The binder covers a stretch of β-strands on the target, a bacterial tRNA-binding protein, along with the loops that border them. Small nonpolar side chains sit among charged ones on this surface, and many of those near its edges are acidic. The binder is a nanobody (VHH) of 118 residues. Nothing here has been made or assayed, and all structures and effects on binding are computed.

Target sequence: MAIDFDQFLAVDMRVGRVAAVEEFPQARKPAWKLTIDFGPEIGVKRSSAQITNYGREELEGRLVVAVVNFPPRQIGPSMSEVLCLGASDEEGQIILLEPRSDVPLGARVE

Starting nanobody: EVQLQASGGGLVQPGGSLRLSCAASGILGSIPMTSWYRQAPGKQREVVATITKRGKTNYQDSVEGRFTISRDMAKNTVYLQMNSLKPEDTAVYFCNAIVEDDDVNRYWGQGTQVTVSS

Computed backbone of the complex, before any changes:
């Protein structure tokens, strides 16, 4: 089903940098709790992400792309505020999207 | 209350060096990431370097190889060593900390001016 341009514009996707990675044992499926810095305008956001195929050190400091305009979602004791974007590989693991070159934190995907 | 004190700015010739310091106090919790930002006249504030709790560093492409972020855990202080300075590096530099206790918050230090001019 085709979409119009207004539908594309409604999804606010931004570049952020992972500041912290915490274990999330309360999650029903294996997940990390992420603290992500989207720059001074958008601010710092939390996300629960099923990306334990990545180690903690691989994620710390990494650039990610996330949808930032979902309503916050309660997941156990934590609030998930953004959705990190990725694509599934042949084994069904999520491979994260990221910019190939430097961009400002909070840069909008367009 | 969390306070960040930035210092070490000044006037320097192109090719020169400066070392900025950011001392933190009043922290009740962890600091997942400390960063240096800069704001040139007429531009938006941009991140130039970050360091995580575990010591992982990241740099803006334009400063990589010239700037080094580091920290002294005993003094609760983060540094930015700036080498091979260029006129384009002229800006007000701000330190920034992400602090996690009950919630996650961002704190800013006062700016310190760096001017690179002959």
């Amino acid at each position: 089903m085709a979409i119009d341009f207004d539908q594309f514009l409604a999804v606010d996707m931004r570049v952020g940098r992972v500041a912290a990675v915490e274990e999330f044992p309360q999650a029903r499926k294996p997940a990390w709790k992420l603290t992500i810095d989207f720059g001074p305008e958008i601010g710092v956001k939390r996300s629960s992400a099923q990306i334990t195929n990545y180690g903690r050190e691989e994620l710390e400091g990494r650039l990610v792309v996330a949808v930032v305009n979902f309503p916050p979602r309660q997941i156990g004791p934590s609030m998930s505020e953004v959705l990190c974007l990725g694509a599934s590989d042949e084994e069904g693991q999520i491979i994260l999207l990221e910019p190939r070159s430097d961009v400002p934190l909070g840069a909008r995907v367009e | 209350e969390v306070q960040l004190q930035a210092s070490g700015g000044g006037l320097v010739q192109p090719g020169g060096s400066l070392r900025l310091s950011c001392a933190a106090s009043g922290i009740l919790g962890s600091i997942p990431m400390t960063s240096w930002y800069r704001q040139a006249p007429g531009k938006q504030r941009e991140v130039v370097a970050t360091i995580t709790k575990r010591g992982k560093t990241n740099y803006q492409d334009s400063v990589e190889g010239r700037f080094t972020i580091s920290r002294d855990m005993a003094k609760n202080t983060v540094y930015l060593q700036m080498n091979s300075l260029k006129p384009e590096d002229t800006a007000v530099y701000f330190c920034n900390a992400i602090v996690e206790d009950d919630d996650v918050n961002r704190y800013w230090g006062q700016g310190t001016q760096v001017t690179v001019s002959s």

Numbering runs sequentially along each chain and follows no antibody scheme. At the start, CDR1 lies over the target's Arg17, Ala19 and Ala20, CDR2 gathers around Glu60, and CDR3 reaches Asp37, Val44 and Arg46. Framework residues cover the target's Pro40, Asp102 and Leu105. Every edit is to the nanobody, and each variant is built on and compared with the running best.

Pro32 to Leu, in CDR1, is predicted to boost binding. The proline rests on the target's Ala19 and Ala20, whereas the leucine lies against Ala20 and Thr35. A longer nonpolar side chain probably suits this patch of methyl groups. The binder's Met33 also trades contact with Arg17 for Asp37, and its Lys56 stops packing against Glu60. Leu32 joins the running best.

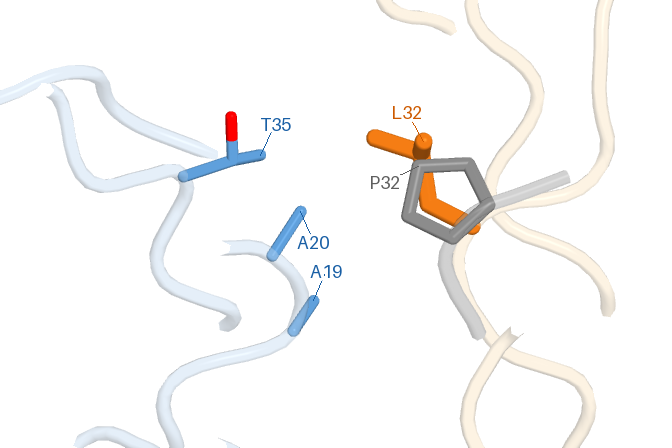
Pro32 to Leu beside the target's Ala19, Ala20 and Thr35, with the old side chain gray, the new one orange and target residues blue. Dashes in these pictures mark polar contacts in a single prediction; the text counts only contacts that most of the models share.

Lys53 to Arg in CDR2, together with Asp102 to Glu in CDR3, leaves predicted affinity about the same. Both edits preserve charge, and neither position holds a steady contact with the target before or after. The running best is unchanged.

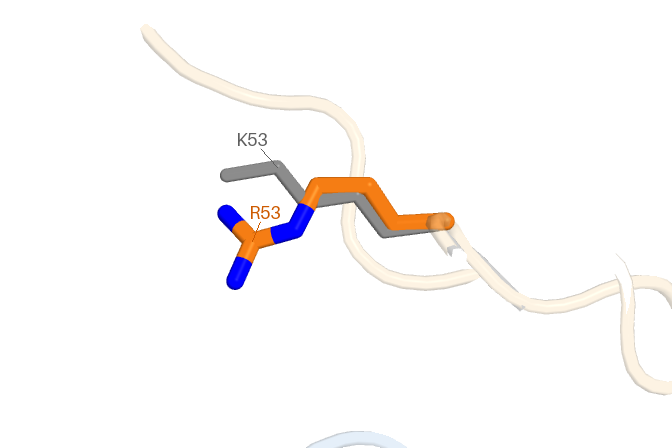
Lys53 to Arg, with no target residue near enough to draw.

Thr50 to Ala in CDR2 and Ile98 to Gly in CDR3 are strongly disfavored by the calculation, which finds no reliable placement for the binder. In the running best, Thr50 only grazes the target's Arg17, while Ile98 sits against Asp37 and Val44. Removing the isoleucine side chain plausibly leaves a hollow in the interface, although the pairing prevents a firm attribution. Both edits are dropped.

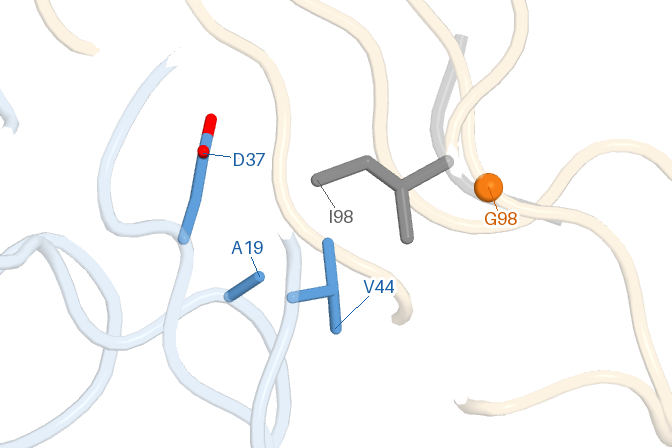
Ile98 to Gly near the target's Ala19, Asp37 and Val44.

With Arg54 to Gln in CDR2 and Arg106 to Glu in CDR3, the modelled interaction gets much weaker. Arg54 forms a salt bridge with the target's Glu60 while lying near the like-charged Arg56; glutamine simply leans on Glu60. Arg106 pairs with Asp37 and hydrogen bonds to the Gly39 backbone, and glutamate replaces these interactions with a negative charge close to Asp37. That repulsion is a likely contributor, though neither edit is isolated. The binder gains a hydrogen bond from Tyr37 to Asp37 and packing of Lys56 on Glu60, but the pair is not kept.

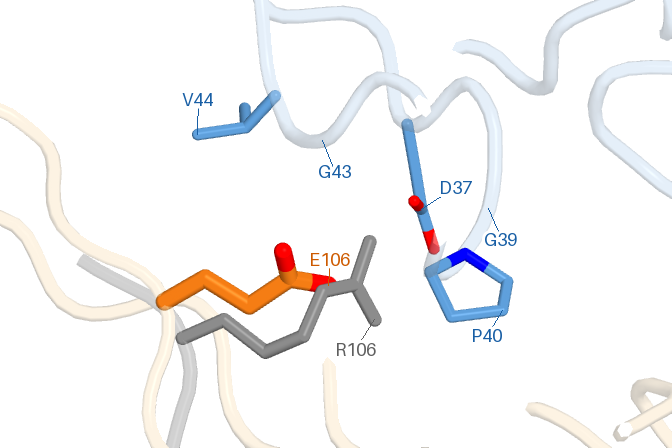
Arg106 to Glu among the target's Asp37, Gly39, Pro40, Gly43 and Val44.

Arg54 to Gly in CDR2, combined with Asn105 to Tyr in CDR3, gives higher predicted affinity. Position 54 gives up its salt bridge and hydrogen bonds to the target's Glu60 through its own backbone. No longer having a positive charge beside the target's Arg56 may help, as may glycine's flexibility. The binder's Lys56 moves its hydrogen bond from the backbone of Glu60 to that of Glu57. Position 105 has no lasting contact in either form, but the gain belongs to the pair, and both edits are carried forward.

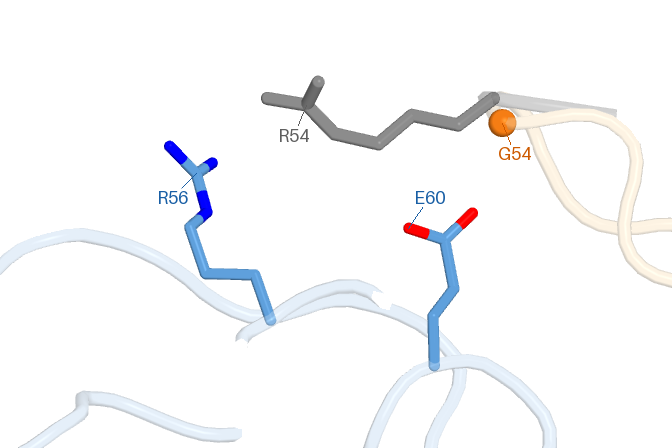
Arg54 to Gly next to the target's Arg56 and Glu60.

Leu28 to Gly makes no appreciable difference to predicted binding. This CDR1 position stays clear of the target with or without a side chain, and the running best keeps its leucine.

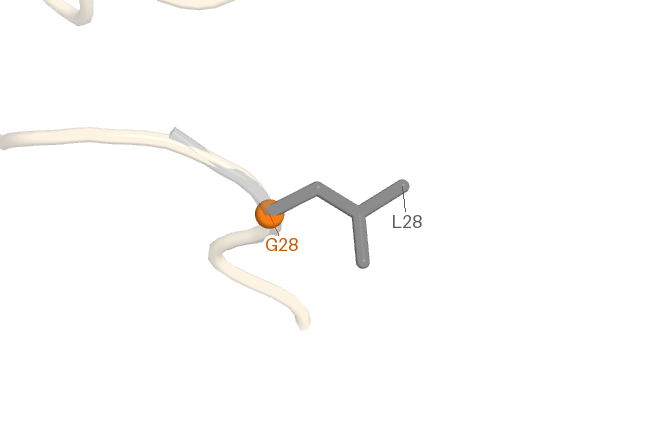
Leu28 to Gly, with no target residue in drawing range.

The calculation disfavors Thr52 to Ile with Asn58 to Asp, both in CDR2. Isoleucine lacks the hydroxyl with which threonine hydrogen bonds to the target's Glu60, and it settles against Gly61. Aspartate makes a salt bridge with Arg17, but it lacks the amide donor of asparagine, and the hydrogen bond to the Gly61 backbone disappears. The binder also loses the bond from Gly54 to Glu60 and the packing of Leu32 on Thr35 and Tyr37 on Pro40, while Arg106 gains contact with Gly39. The new charge pair apparently cannot repay the disrupted hydrogen bonds, so the running best stands.

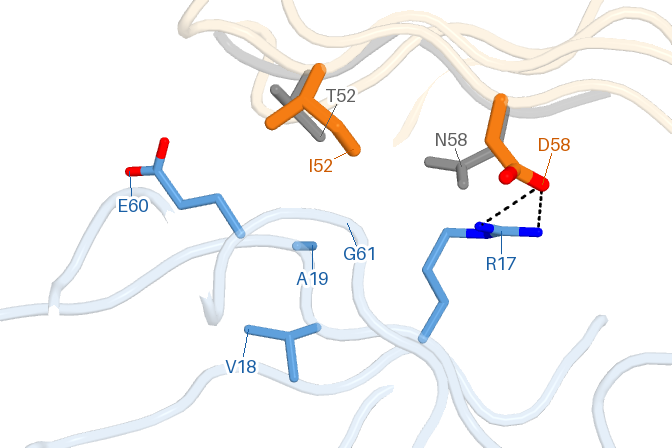
Thr52 to Ile and Asn58 to Asp by the target's Arg17, Val18, Ala19, Glu60 and Gly61.

Met33 to Lys in CDR1 and Glu100 to Asp in CDR3 are predicted to diminish binding sharply, leaving no dependable model of the complex. Met33 spans the target's Arg17, Ala19 and Asp37, so a lysine would bring positive charge into a packed spot beside an arginine. Glu100 forms a salt bridge with Arg46 despite the nearby Glu22, and the shorter aspartate might not reach. Either edit could be responsible, and neither is retained.

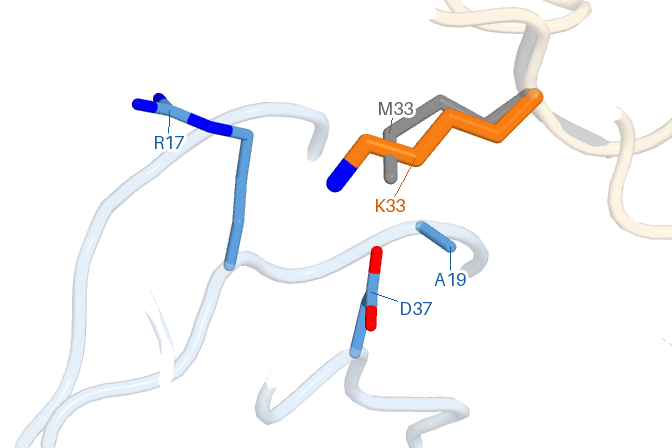
Met33 to Lys, overlaid on the earlier design's pose, with the target's Arg17, Ala19 and Asp37.

When Thr57 to Ile in CDR2 accompanies Arg106 to Ser in CDR3, the modelled interaction gets stronger. Position 57 has no steady contact either way. Serine gives up the arginine's bonds to the target's Asp37 and Gly39 and only brushes Val44. Meanwhile the binder's Tyr37 hydrogen bonds to Asp37, Arg45 meets Pro40, and Thr50 settles on Arg17. A small neutral residue may let these neighbors fit more closely without the repulsion that glutamate brought, though Ile57 could also contribute. Both edits enter the running best.

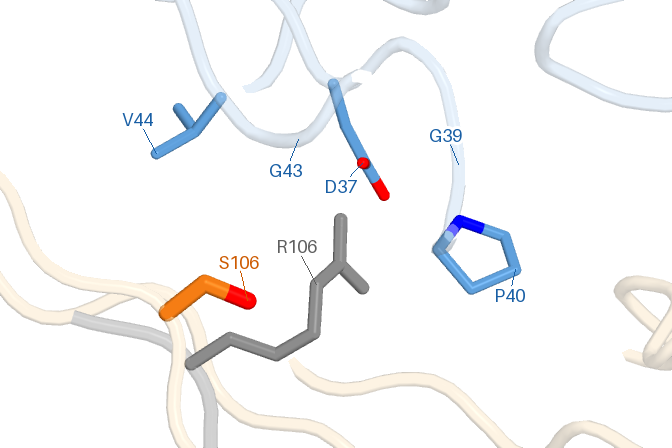
Arg106 to Ser among the target's Asp37, Gly39, Pro40, Gly43 and Val44.

Lys53 to Arg, on its own, is neither favored nor disfavored by the calculation. Either side chain now just skims the target's Glu60 from CDR2, offering the same charge without forming a salt bridge. Lysine stays.

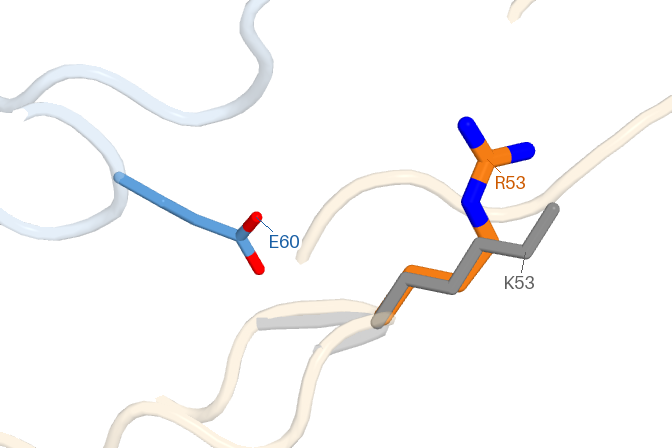
Lys53 to Arg near the target's Glu60.

For Val99 to Ile, predicted affinity holds level. Although this CDR3 residue lies between the contact-making Ile98 and Glu100, neither valine nor the slightly larger isoleucine engages the target. The edit is not adopted.

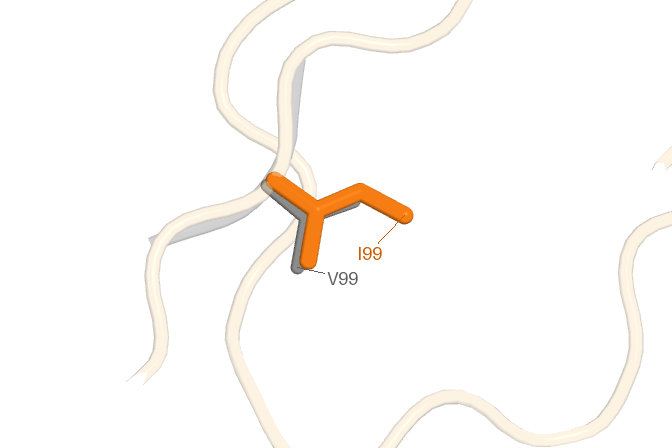
Val99 to Ile, with no target residue close enough to show.

Ser30 to Thr in CDR1 has little effect on the modelled interaction. The edit keeps the hydroxyl and adds a methyl group at a position with no stable target contact. Serine remains in the running best.

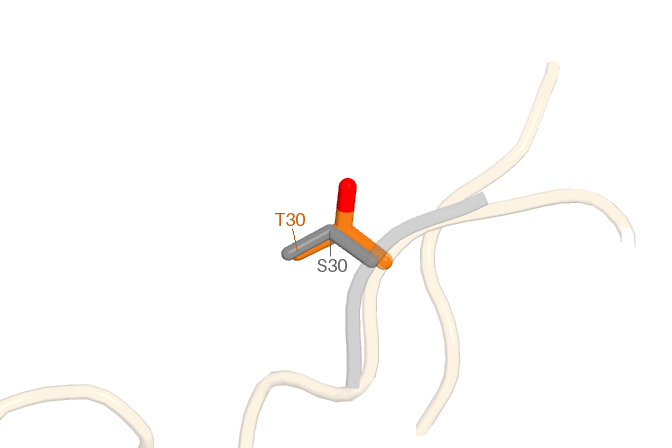
Ser30 to Thr, without any target residue nearby to draw.

Leu28 to Gly, applied to the current running best, again leaves predicted binding essentially unchanged. The intervening edits have not brought this part of CDR1 onto the target, and leucine is kept.

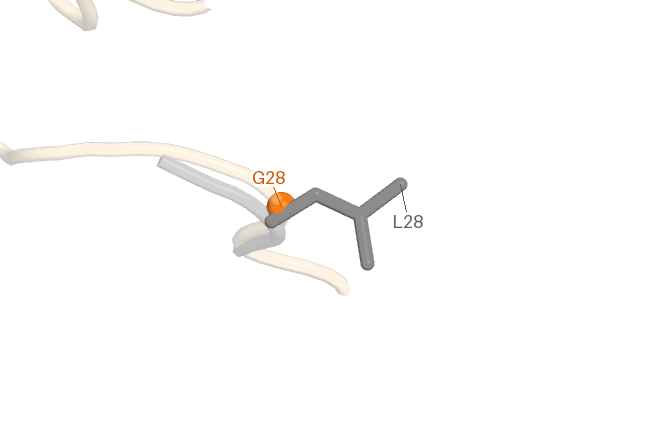
Leu28 to Gly, with the target too distant to draw.

Pairing Ser30 to Thr in CDR1 with Asp102 to Glu in CDR3 yields about the same predicted affinity. Neither position settles on the target. The binder's Met33 loses its contact with Arg17 at no evident cost, and the running best carries on as it is.

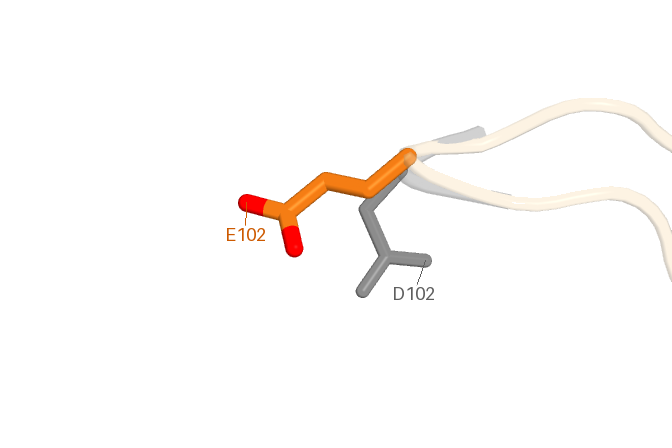
The binder's Asp102 to Glu, with no target residue in range.

Ile98 to Lys is predicted to diminish binding severely, and the binder no longer takes up a well-defined position. Lysine might look like a partner for the target's Asp37, but the isoleucine at this CDR3 site lies against both Asp37 and the nonpolar Val44. A charged, flexible chain is probably a poor substitute in such a packed space. This single edit shows that position 98 matters in its own right, and isoleucine stays.

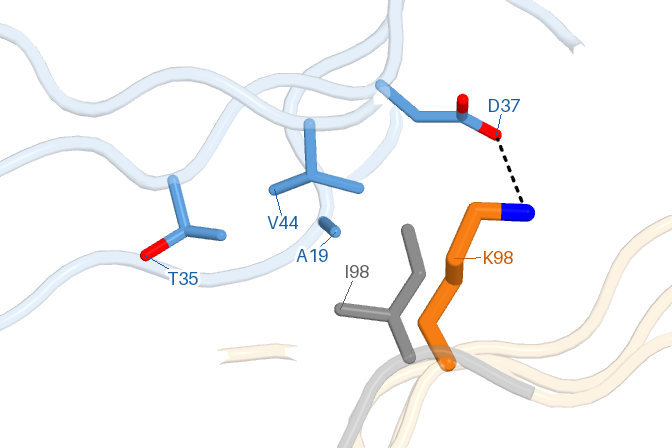
Ile98 to Lys beside the target's Ala19, Thr35, Asp37 and Val44.

The calculation is indifferent to Thr34 to Arg. This CDR1 residue follows Met33 but makes no persistent contact itself, even with the reach and charge of arginine. The running best retains threonine.

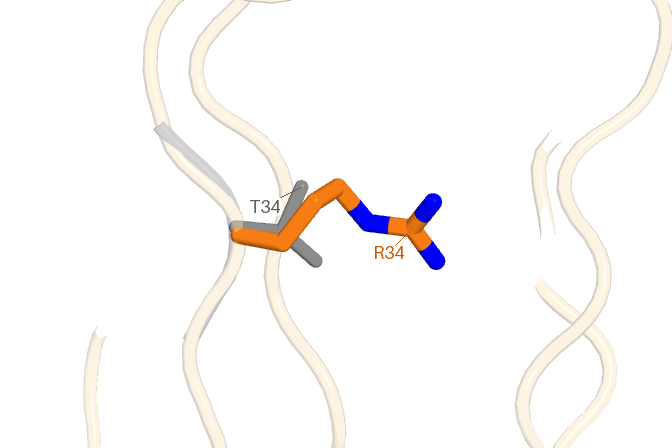
Thr34 to Arg, with no target residue near enough to appear.

Leu28 to Gly in CDR1 plus Val99 to Ile in CDR3 leaves the modelled interaction about as strong as before. Both positions remain off the target, as they do when edited separately, and neither edit is taken up.

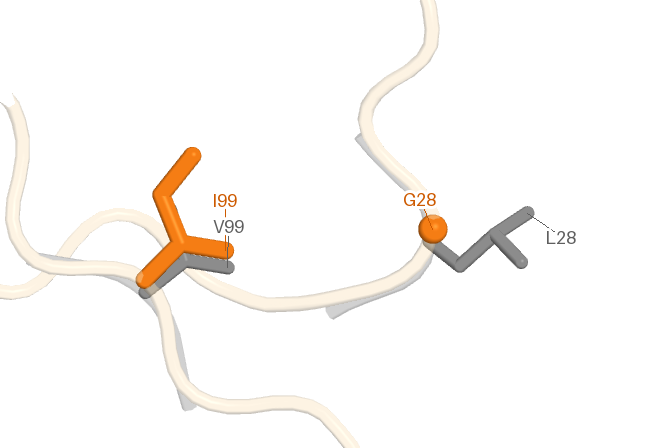
Leu28 to Gly and Val99 to Ile, with no target residue close enough to draw.

Leu32 to Gln in CDR1 with Ile98 to Phe in CDR3 makes predicted affinity far lower, and no trustworthy binding arrangement emerges. Glutamine would put a polar amide where leucine covers the target's Ala20 and Thr35. Phenylalanine is nonpolar, but its rigid ring may be too bulky for the space by Asp37 and Val44. The two effects cannot be separated, and both edits are set aside.

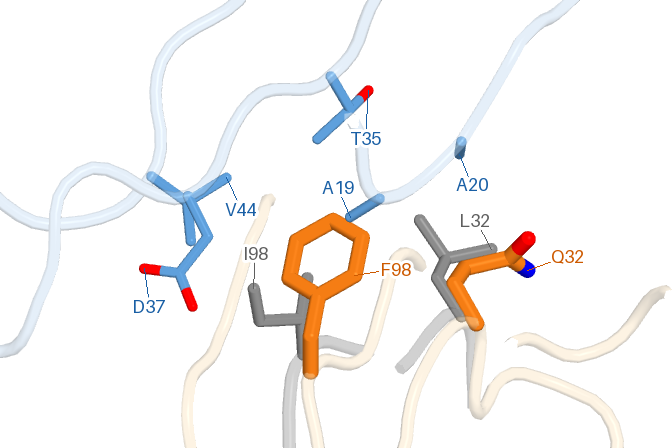
Leu32 to Gln and Ile98 to Phe with the target's Ala19, Ala20, Thr35, Asp37 and Val44.

Tyr105 to Asp produces no clear change in predicted binding. Both side chains make only glancing contact with the target's Val44 from CDR3. Tolerance of so different a residue suggests that the earlier gain owes more to Gly54 than to Tyr105. The edit is not carried forward.

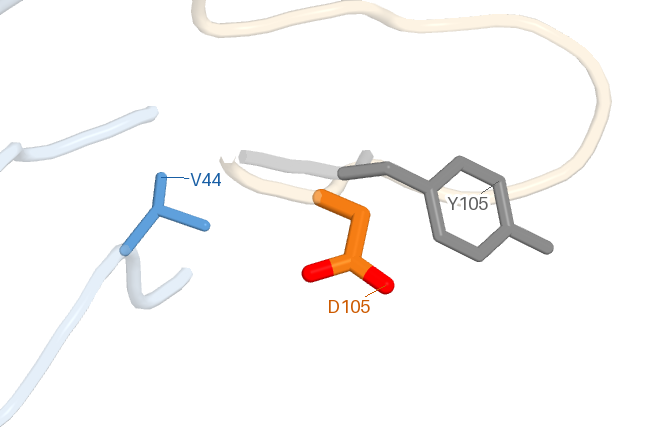
Tyr105 to Asp near the target's Val44.

The best design overall carries Pro32 to Leu, Arg54 to Gly, Thr57 to Ile, Asn105 to Tyr and Arg106 to Ser. Its predicted affinity is much higher than that of the starting nanobody, and its interface is modelled with confidence.

Final nanobody: EVQLQASGGGLVQPGGSLRLSCAASGILGSILMTSWYRQAPGKQREVVATITKGGKINYQDSVEGRFTISRDMAKNTVYLQMNSLKPEDTAVYFCNAIVEDDDVYSYWGQGTQVTVSS

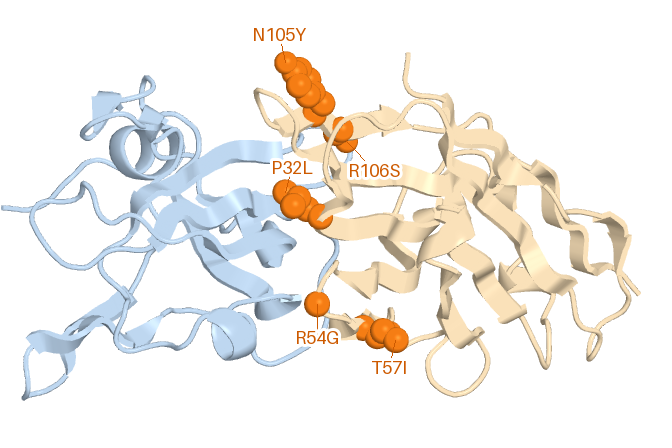
The whole final complex, with the target pale blue, the binder pale orange and side chains that differ from the start as orange spheres.

The predictions favor medium-sized nonpolar side chains over this target's strands: leucine at binder position 32 against Ala20 and Thr35, methionine at 33 over Ala19, and isoleucine at 98 against Asp37 and Val44. The evidence is most direct for 32 and 98, each of which is edited alone. Around them, the favored design uses neutral hydrogen-bonding groups, with Thr52 and the Gly54 backbone meeting the target's Glu60, Asn58 meeting Arg17 and Gly61, and Tyr37 meeting Asp37. It also keeps the binder's Glu100 paired with Arg46, Val104 against Thr35, Val44 and Arg46, and framework contacts on the target's Pro40, Asp102 and Leu105.

Salt bridges are not always an advantage in these models, since variants with small neutral residues at 54 and 106 are favored over those with arginine. The predictions argue against lysine at 98 and, from paired edits, against glycine or phenylalanine there, charge at 33, an acid at 106 beside Asp37, and loss of the hydrogen bonds at 52 and 58. The edits tried at binder positions 28, 30, 34, 53, 99 and 102, along with aspartate at 105, make little or no contact with the target and leave predicted binding about where it is.